User: A tryptophan on a helix stands out in this site, among cysteine-rich loops and a cluster of lysines. The target is a DUF3795 domain-containing protein from the Terrabacteria group, and the design is an 80-residue minibinder.

Target sequence: MKRELGIARCGLACCLCTADCQGCRSDGCAGAAWCENRRCSEEKGFGGCYECSVSCEKGLLKKMKPQAFKAFVARYGAEELMDCLERNEKDGIVYHRDGITGDYDGFDDMETLIRFIREGKKP

Starting design: GNLMSYKEILDELERLIKAGEHSKDEIKAKVSEYHHQLSLNGMIQLANDGVKLAKKHAGDKADEVAKNVIEAVWDVLINN

The two are predicted to dock like this:
């Protein structure tokens, strides 16, 4: 886990992403100028979308994974999210495979995904 | 079906950029053919890798082509 890359403004885990980029928090993020989620949070003076109280479906927040991760951070904080993701990775839970789905993909219920992040798989 | 791996999709994008077929619409058409085979993170990865391909191959047009890649990939990602 590259913890220094942190959690993206939309909630996605730059710290576990396999994309070779500097993350959402950097000036070198390739999507920075185009990402509605980054632009909106910066304009409102937020550290990320998880600080916004509006029910939001802009950009990446149309998708379940960022939506659930955002909600997780709003409830428990970014450090707790990274701690859960790190534990889960050590237990063999995969965040992202090269171009294809990982183990946090394919959920159609946000609360089920949030619970999965917190609980993971027992050894 | 004609399924493509992530590497094969990225190789097709590289071919377009090398051939000078790198307008937003040309890239968007290619990405639209295969986006359903990629996860959300895979599409974001494709945008980042495509920017590197633009910088590697497009010479003086690298910034323009990189912008076209990001816009095309993001449009497909957000609207599907």
């Amino acid at each position: 886990m590259k913890r220094e890359l942190g959690i993206a403004r939309c909630g996605l885990a730059c710290c576990l992403c396999t994309a070779d980029c500097q993350g959402c928090r950097s000036d070198g993020c390739a999507g920075a100028a185009w990402c509605e989620n980054r632009r909106c949070s910066e304009e409102k003076g937020f550290g990320g979308c998880y600080e916004c109280s509006v029910s939001c479906e802009k950009g990446l927040l149309k998708k379940m994974k960022p939506q659930a991760f955002k909600a997780f951070v709003a409830r428990y904080g970014a450090e707790e999210l990274m701690d859960c993701l790190e534990r889960n990775e050590k237990d063999g839970i995969v965040y992202h495979r090269d171009g294809i789905t990982g183990d946090y993909d394919g959920f159609d219920d946000m609360e089920t995904l949030i619970r999965f992040i917190r609980e993971g798989k027992k050894p | 079906g004609n399924l493509m791996s992530y590497k094969e999709i990225l190789d097709e994008l590289e071919r377009l950029i090398k051939a000078g077929e790198h307008s937003k619409d040309e890239i968007k058409a290619k990405v639209s053919e295969y986006h359903h085979q990629l996860s959300l993170n895979g599409m974001i990865q494709l945008a980042n890798d495509g920017v590197k391909l633009a910088k590697k191959h497009a010479g003086d047009k690298a910034d323009e082509v990189a912008k076209n890649v990001i816009e095309a990939v993001w449009d497909v990602l957000i609207n599907n």

How do they meet?

Reply: The binder's fourth helix lies against target Trp34 and Leu60, its third helix reaches target Lys65 and Asp20, and the loop before that helix follows target Gly99 to Thr101. All structures and mutation effects here are computed predictions, not measurements. Each round mutates the incumbent, the best design so far.

User: What is the predicted impact of N48Y with I78Q on binding strength?

Reply: Predicted strength decreases, so the starting design stays. Binder Asn48 only grazes target Cys21 and Ala30, while binder Ile78 rests against target Gly59, Leu60 and Lys62. The mutant cannot be placed reliably, leaving it unclear whether added bulk or lost hydrophobic contact is responsible.

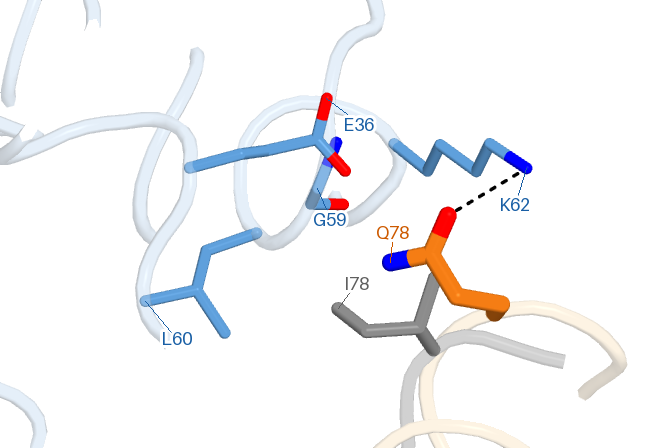
I78Q beside target Gly59, Leu60 and Lys62, with the old side chain gray, the new one orange and target residues blue. Only one of the repeated predictions is pictured each time, with dashes for its possible hydrogen bonds; the text follows the consensus of the predictions, so the two can differ.

User: For W74L with L77W, which way does modelled binding move?

Reply: Sharply downward in the model. In the incumbent, both fourth-helix residues touch target Leu60, and binder Trp74 also meets target Cys35. No dependable arrangement emerges for the mutant. The swap preserves composition, which suggests that the placement of large and small hydrophobic groups matters.

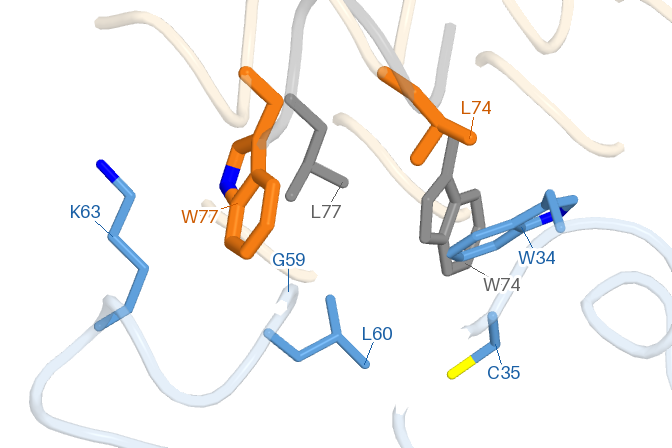
W74L and L77W with target Trp34, Cys35, Leu60 and Lys63.

User: Does Q45R bring stronger predicted binding than the incumbent's?

Reply: No, predicted binding weakens. Binder Gln45 touches target Ala19, whereas arginine forms a salt bridge with target Asp98. Meanwhile, binder Asn41 loses its hydrogen bond to target Lys65, and binder Ile44 leaves target Leu60. The new charge pair may come at the expense of the surrounding fit.

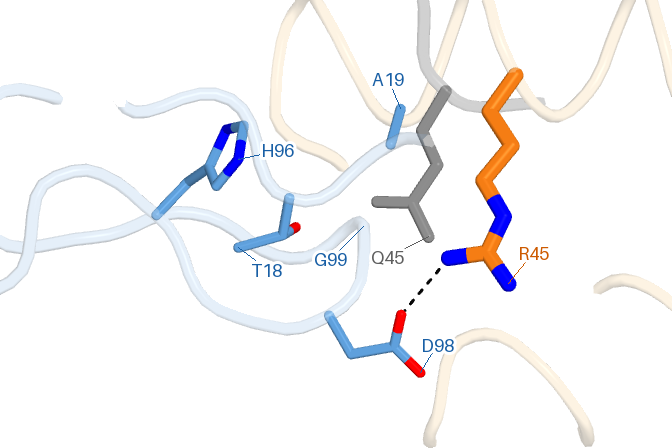
Q45R near target Ala19 and Asp98.

User: How does Y6Q with E71R stack up against the incumbent?

Reply: Far behind it in predicted binding. Binder Tyr6 starts against target Asp98 and Gly99, and binder Glu71 against target Trp34. Separate parts of the interface change together and the resulting complex is uncertain, so neither mutation can be singled out.

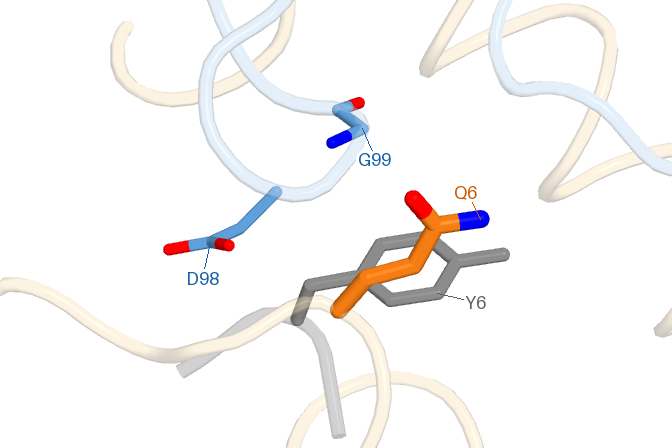
Y6Q beside target Asp98 and Gly99.

User: What verdict would you give Y6A with G42S?

Reply: Unfavourable; computed binding goes down. Alanine gives up the binder tyrosine's contact with target Asp98 and only brushes target Gly99. Binder Ser42 hydrogen-bonds to the backbone of that same target residue, which binder Gly42 hardly reaches, but the added bond apparently does not compensate.

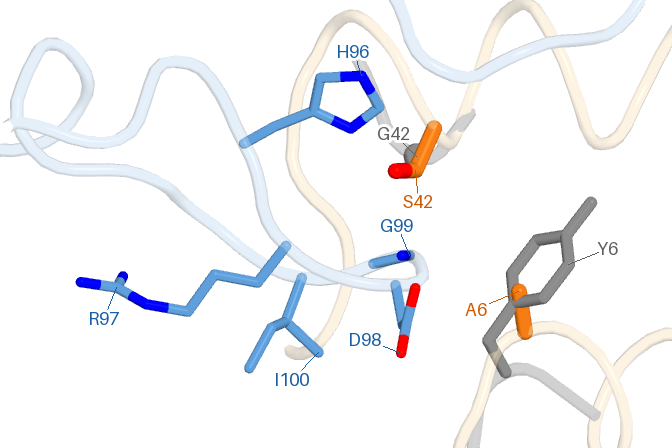
Y6A and G42S around target Asp98, Gly99 and Ile100.

User: What does E71G alone do to predicted binding strength?

Reply: Predicted strength decreases. Glycine removes the side chain that lies against target Trp34, and the binder's placement becomes uncertain. Lost contact could contribute, as could glycine's tendency to destabilize a helix.

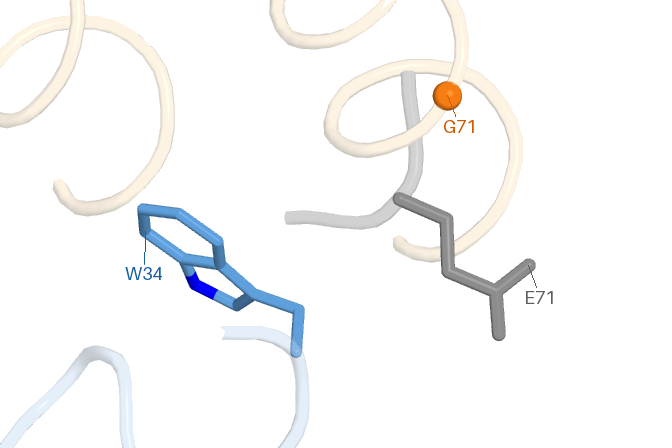
E71G next to target Trp34.

User: In which direction does S39Y with N41Y take modelled binding?

Reply: Downward: modelled binding deteriorates. Binder Ser39 hydrogen-bonds to the target backbone at Gly99 and Ile100, while binder Asn41 bonds to target Lys65 and touches target His96. Tyrosines may be too bulky for these close polar contacts, though there is no trustworthy mutant structure to confirm it.

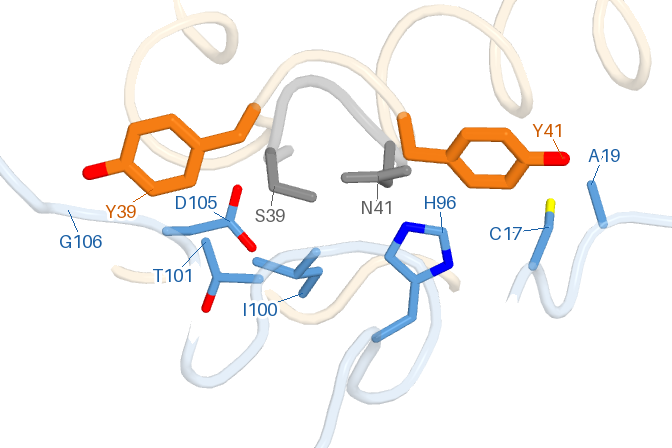
S39Y and N41Y near target His96, Ile100 and Thr101.

User: Is N41D expected to bind more strongly than the incumbent?

Reply: Yes, stronger binding is predicted, and N41D is carried forward. Near the start of the binder's third helix, the hydrogen bond to target Lys65 becomes a salt bridge. Aspartate also trades contact with target His96 for packing and a hydrogen bond with target Tyr95. Adding charge without bulk plausibly suits the lysine enough to outweigh repulsion from nearby target Asp105.

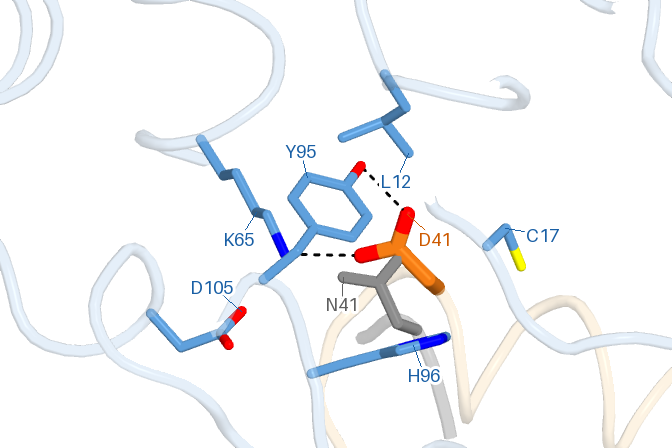
N41D among target Lys65, Tyr95, His96 and Asp105.

User: Where does L40E with K67Y stand against this incumbent?

Reply: Ahead of it in computed binding, so both mutations are kept. Binder Glu40 retains leucine's contacts with target Leu60, Lys63 and Pro66, loses target Leu12, and sits near the like charge of target Asp105. Binder Tyr67 settles against target Trp34, where lysine has no lasting contact. Aromatic packing is an appealing explanation, but the pair does not isolate it.

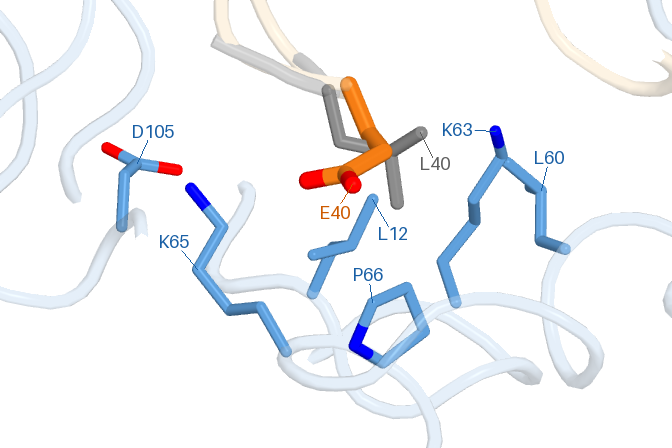
L40E among target Leu12, Leu60, Lys63, Pro66 and Asp105.

User: What is the verdict on Q37M with D41L?

Reply: Strongly unfavourable; predicted binding falls a long way. Binder residue 37 keeps its backbone hydrogen bond to target Thr101. Binder Leu41 fits against target Leu12, Cys17 and Tyr95, but forfeits the salt bridge to target Lys65 and the hydrogen bond to the tyrosine. Those losses are the likelier cause, even though binder Glu40 now pairs with the lysine.

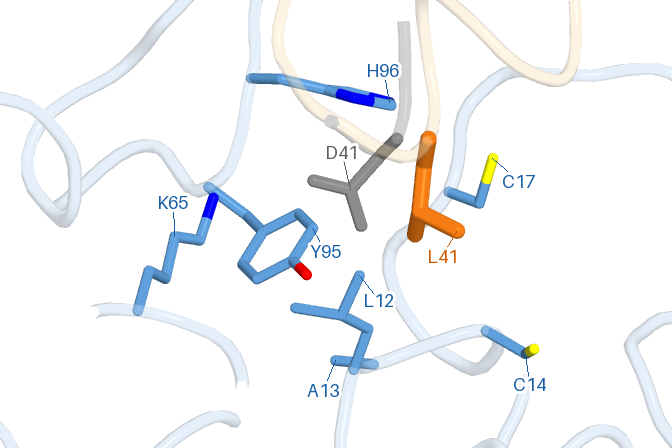
D41L with target Leu12, Cys17, Lys65 and Tyr95.

User: How does E40R with E71D affect computed binding strength?

Reply: Computed strength decreases greatly. Binder Glu40 lies against target Lys63, and binder Glu71 touches and hydrogen-bonds to target Trp34. Arginine might be repelled by the target's lysines, and aspartate is shorter and less suited to a helix than glutamate. Without a reliable mutant complex, both ideas remain conjecture.

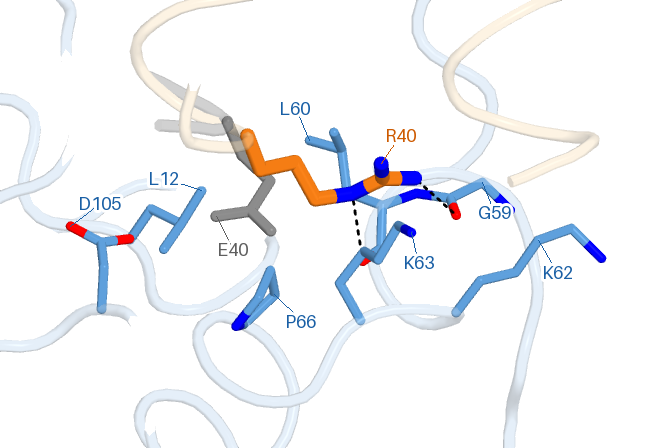
E40R near target Leu60, Lys63, Pro66 and Asp105.

User: Does I78V shift predicted binding in either direction?

Reply: There is no clear predicted shift, and the incumbent stays. Valine keeps contact with target Gly59 but not target Leu60 or Lys62, and binder Glu71 no longer leans on target Trp34. Those packing contacts appear dispensable here.

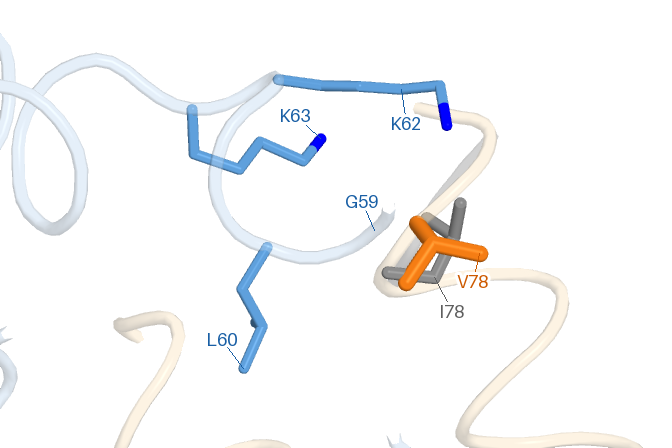
I78V beside target Gly59, Leu60 and Lys62.

User: Does D41E with N48D strengthen modelled binding?

Reply: No, modelled binding weakens. Binder Glu41 preserves the bonds to target Lys65 and Tyr95 and also reaches target Cys17. Binder Asp48 touches target Ala30 but loses asparagine's hydrogen bond to its backbone, and binder Gln45 loses its bond to target Thr18. Either the longer acid or the missing amide could be responsible.

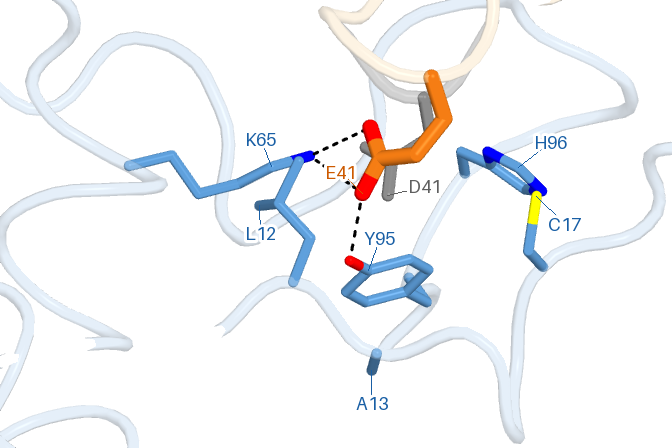
D41E among target Cys17, Lys65 and Tyr95.

User: How does I44V compare with the incumbent?

Reply: Roughly level in predicted binding, so it is not adopted. Binder Ile44 reaches target Leu60 from the third helix, while the shorter valine merely skims target Cys29. This particular contact with the leucine seems to contribute little.

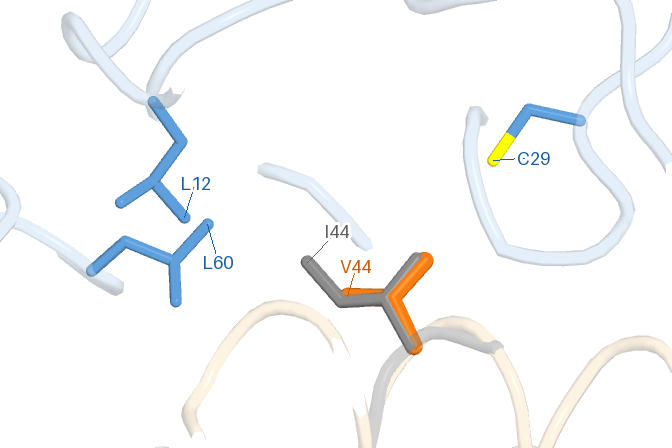
I44V near target Cys29 and Leu60.

User: How would you judge Q37Y with I78Y?

Reply: Neutral; computed binding is about flat, and neither is kept. Binder residue 37 again holds its backbone bond to target Thr101, an interaction that needs no particular side chain. Binder Tyr78 leaves target Leu60 and Lys62 and bonds to the target backbone at Trp34 and Glu36. Binder Glu71 and Trp74 lose their hydrogen bonds to that tryptophan, so gains and losses may cancel.

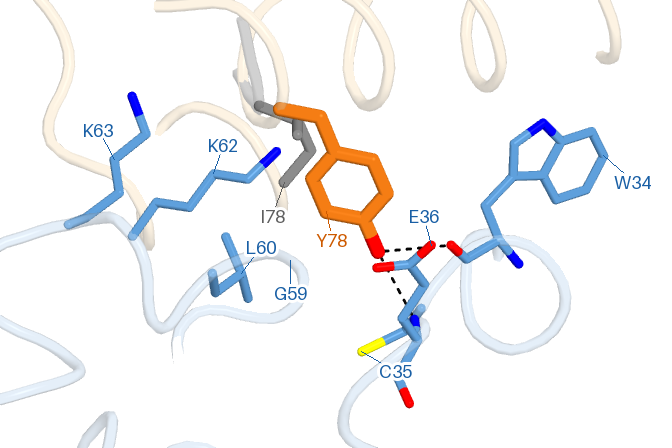
I78Y with target Trp34, Glu36, Gly59 and Leu60.

User: What impact is I44M with K52R expected to have on binding strength?

Reply: Expected strength is essentially unaffected, and the incumbent stays. Methionine maintains the contact with target Leu60. Binder Arg52 finds no stable partner, giving up lysine's salt bridge and backbone hydrogen bond with target Asp20. That link looks nonessential, unless methionine masks its loss.

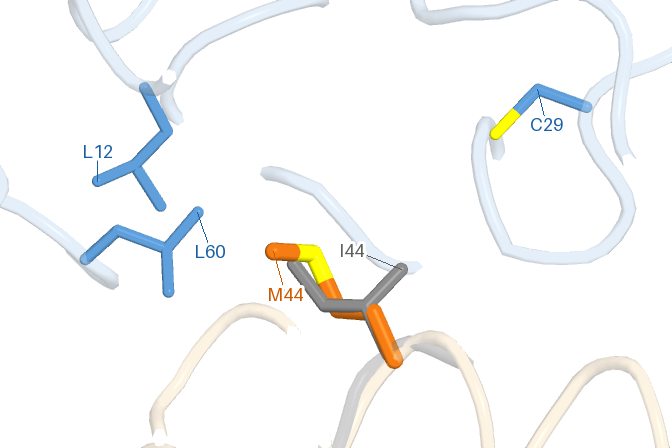
I44M near target Leu12, Cys29 and Leu60.

User: Which way does predicted binding go for A47I with I70V?

Reply: Upward: predicted binding improves, and both mutations join the incumbent. Binder Ile47 reaches target Ala30, where alanine has no consistent contact. Binder Val70 stays against target Trp34 but relinquishes isoleucine's contact with target Ala30. Enlarging one side chain while trimming another on the neighbouring helix may improve the fit, though neither is tested alone.

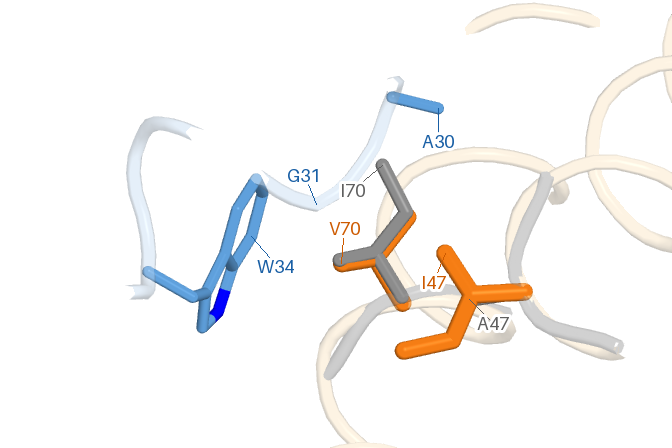
A47I and I70V beside target Ala30, Gly31 and Trp34.

User: Which design comes out best overall, and what does this target want from a binder?

Reply: The best design carries L40E, N41D, A47I, K67Y and I70V. It is predicted to bind far better than the start, with a confidently modelled interface.

Final sequence: GNLMSYKEILDELERLIKAGEHSKDEIKAKVSEYHHQLSEDGMIQLINDGVKLAKKHAGDKADEVAYNVVEAVWDVLINN

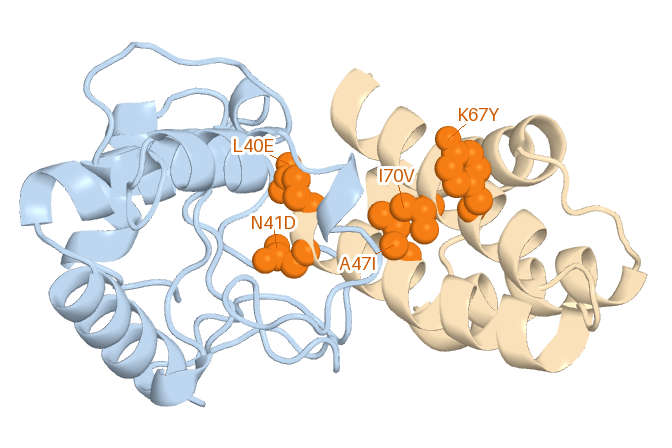
The whole final complex, with the target pale blue, the binder pale orange and side chains that differ from the start as orange spheres.

The predictions favor a short acid at binder position 41, facing target Lys65 and Tyr95. This is the only gain traced to a single mutation, and pairs containing tyrosine, leucine or glutamate there all fare worse. Nearby, they favor binder Glu40 by the target's lysines and a small Ser39 along the target backbone, although the evidence for both comes from paired changes.

Around target Trp34 and Ala30, they favor fitted aromatic and aliphatic side chains, namely binder Tyr67, Trp74, Ile47 and Val70, with binder Leu77 covering target Leu60. Binder Glu71 is worth retaining, since every variant replacing it falls behind, even if its individual contacts do not fully explain why. The same holds, on thinner evidence, for binder Tyr6 near target Asp98.

Binder positions 37, 44, 52 and 78 tolerate some substitutions with little predicted change. The changes to avoid in the binder are arginine at 45, glycine at 71, exchanging the side chains at 74 and 77, and combinations that put arginine at 40 or 71 or remove the aspartate at 41.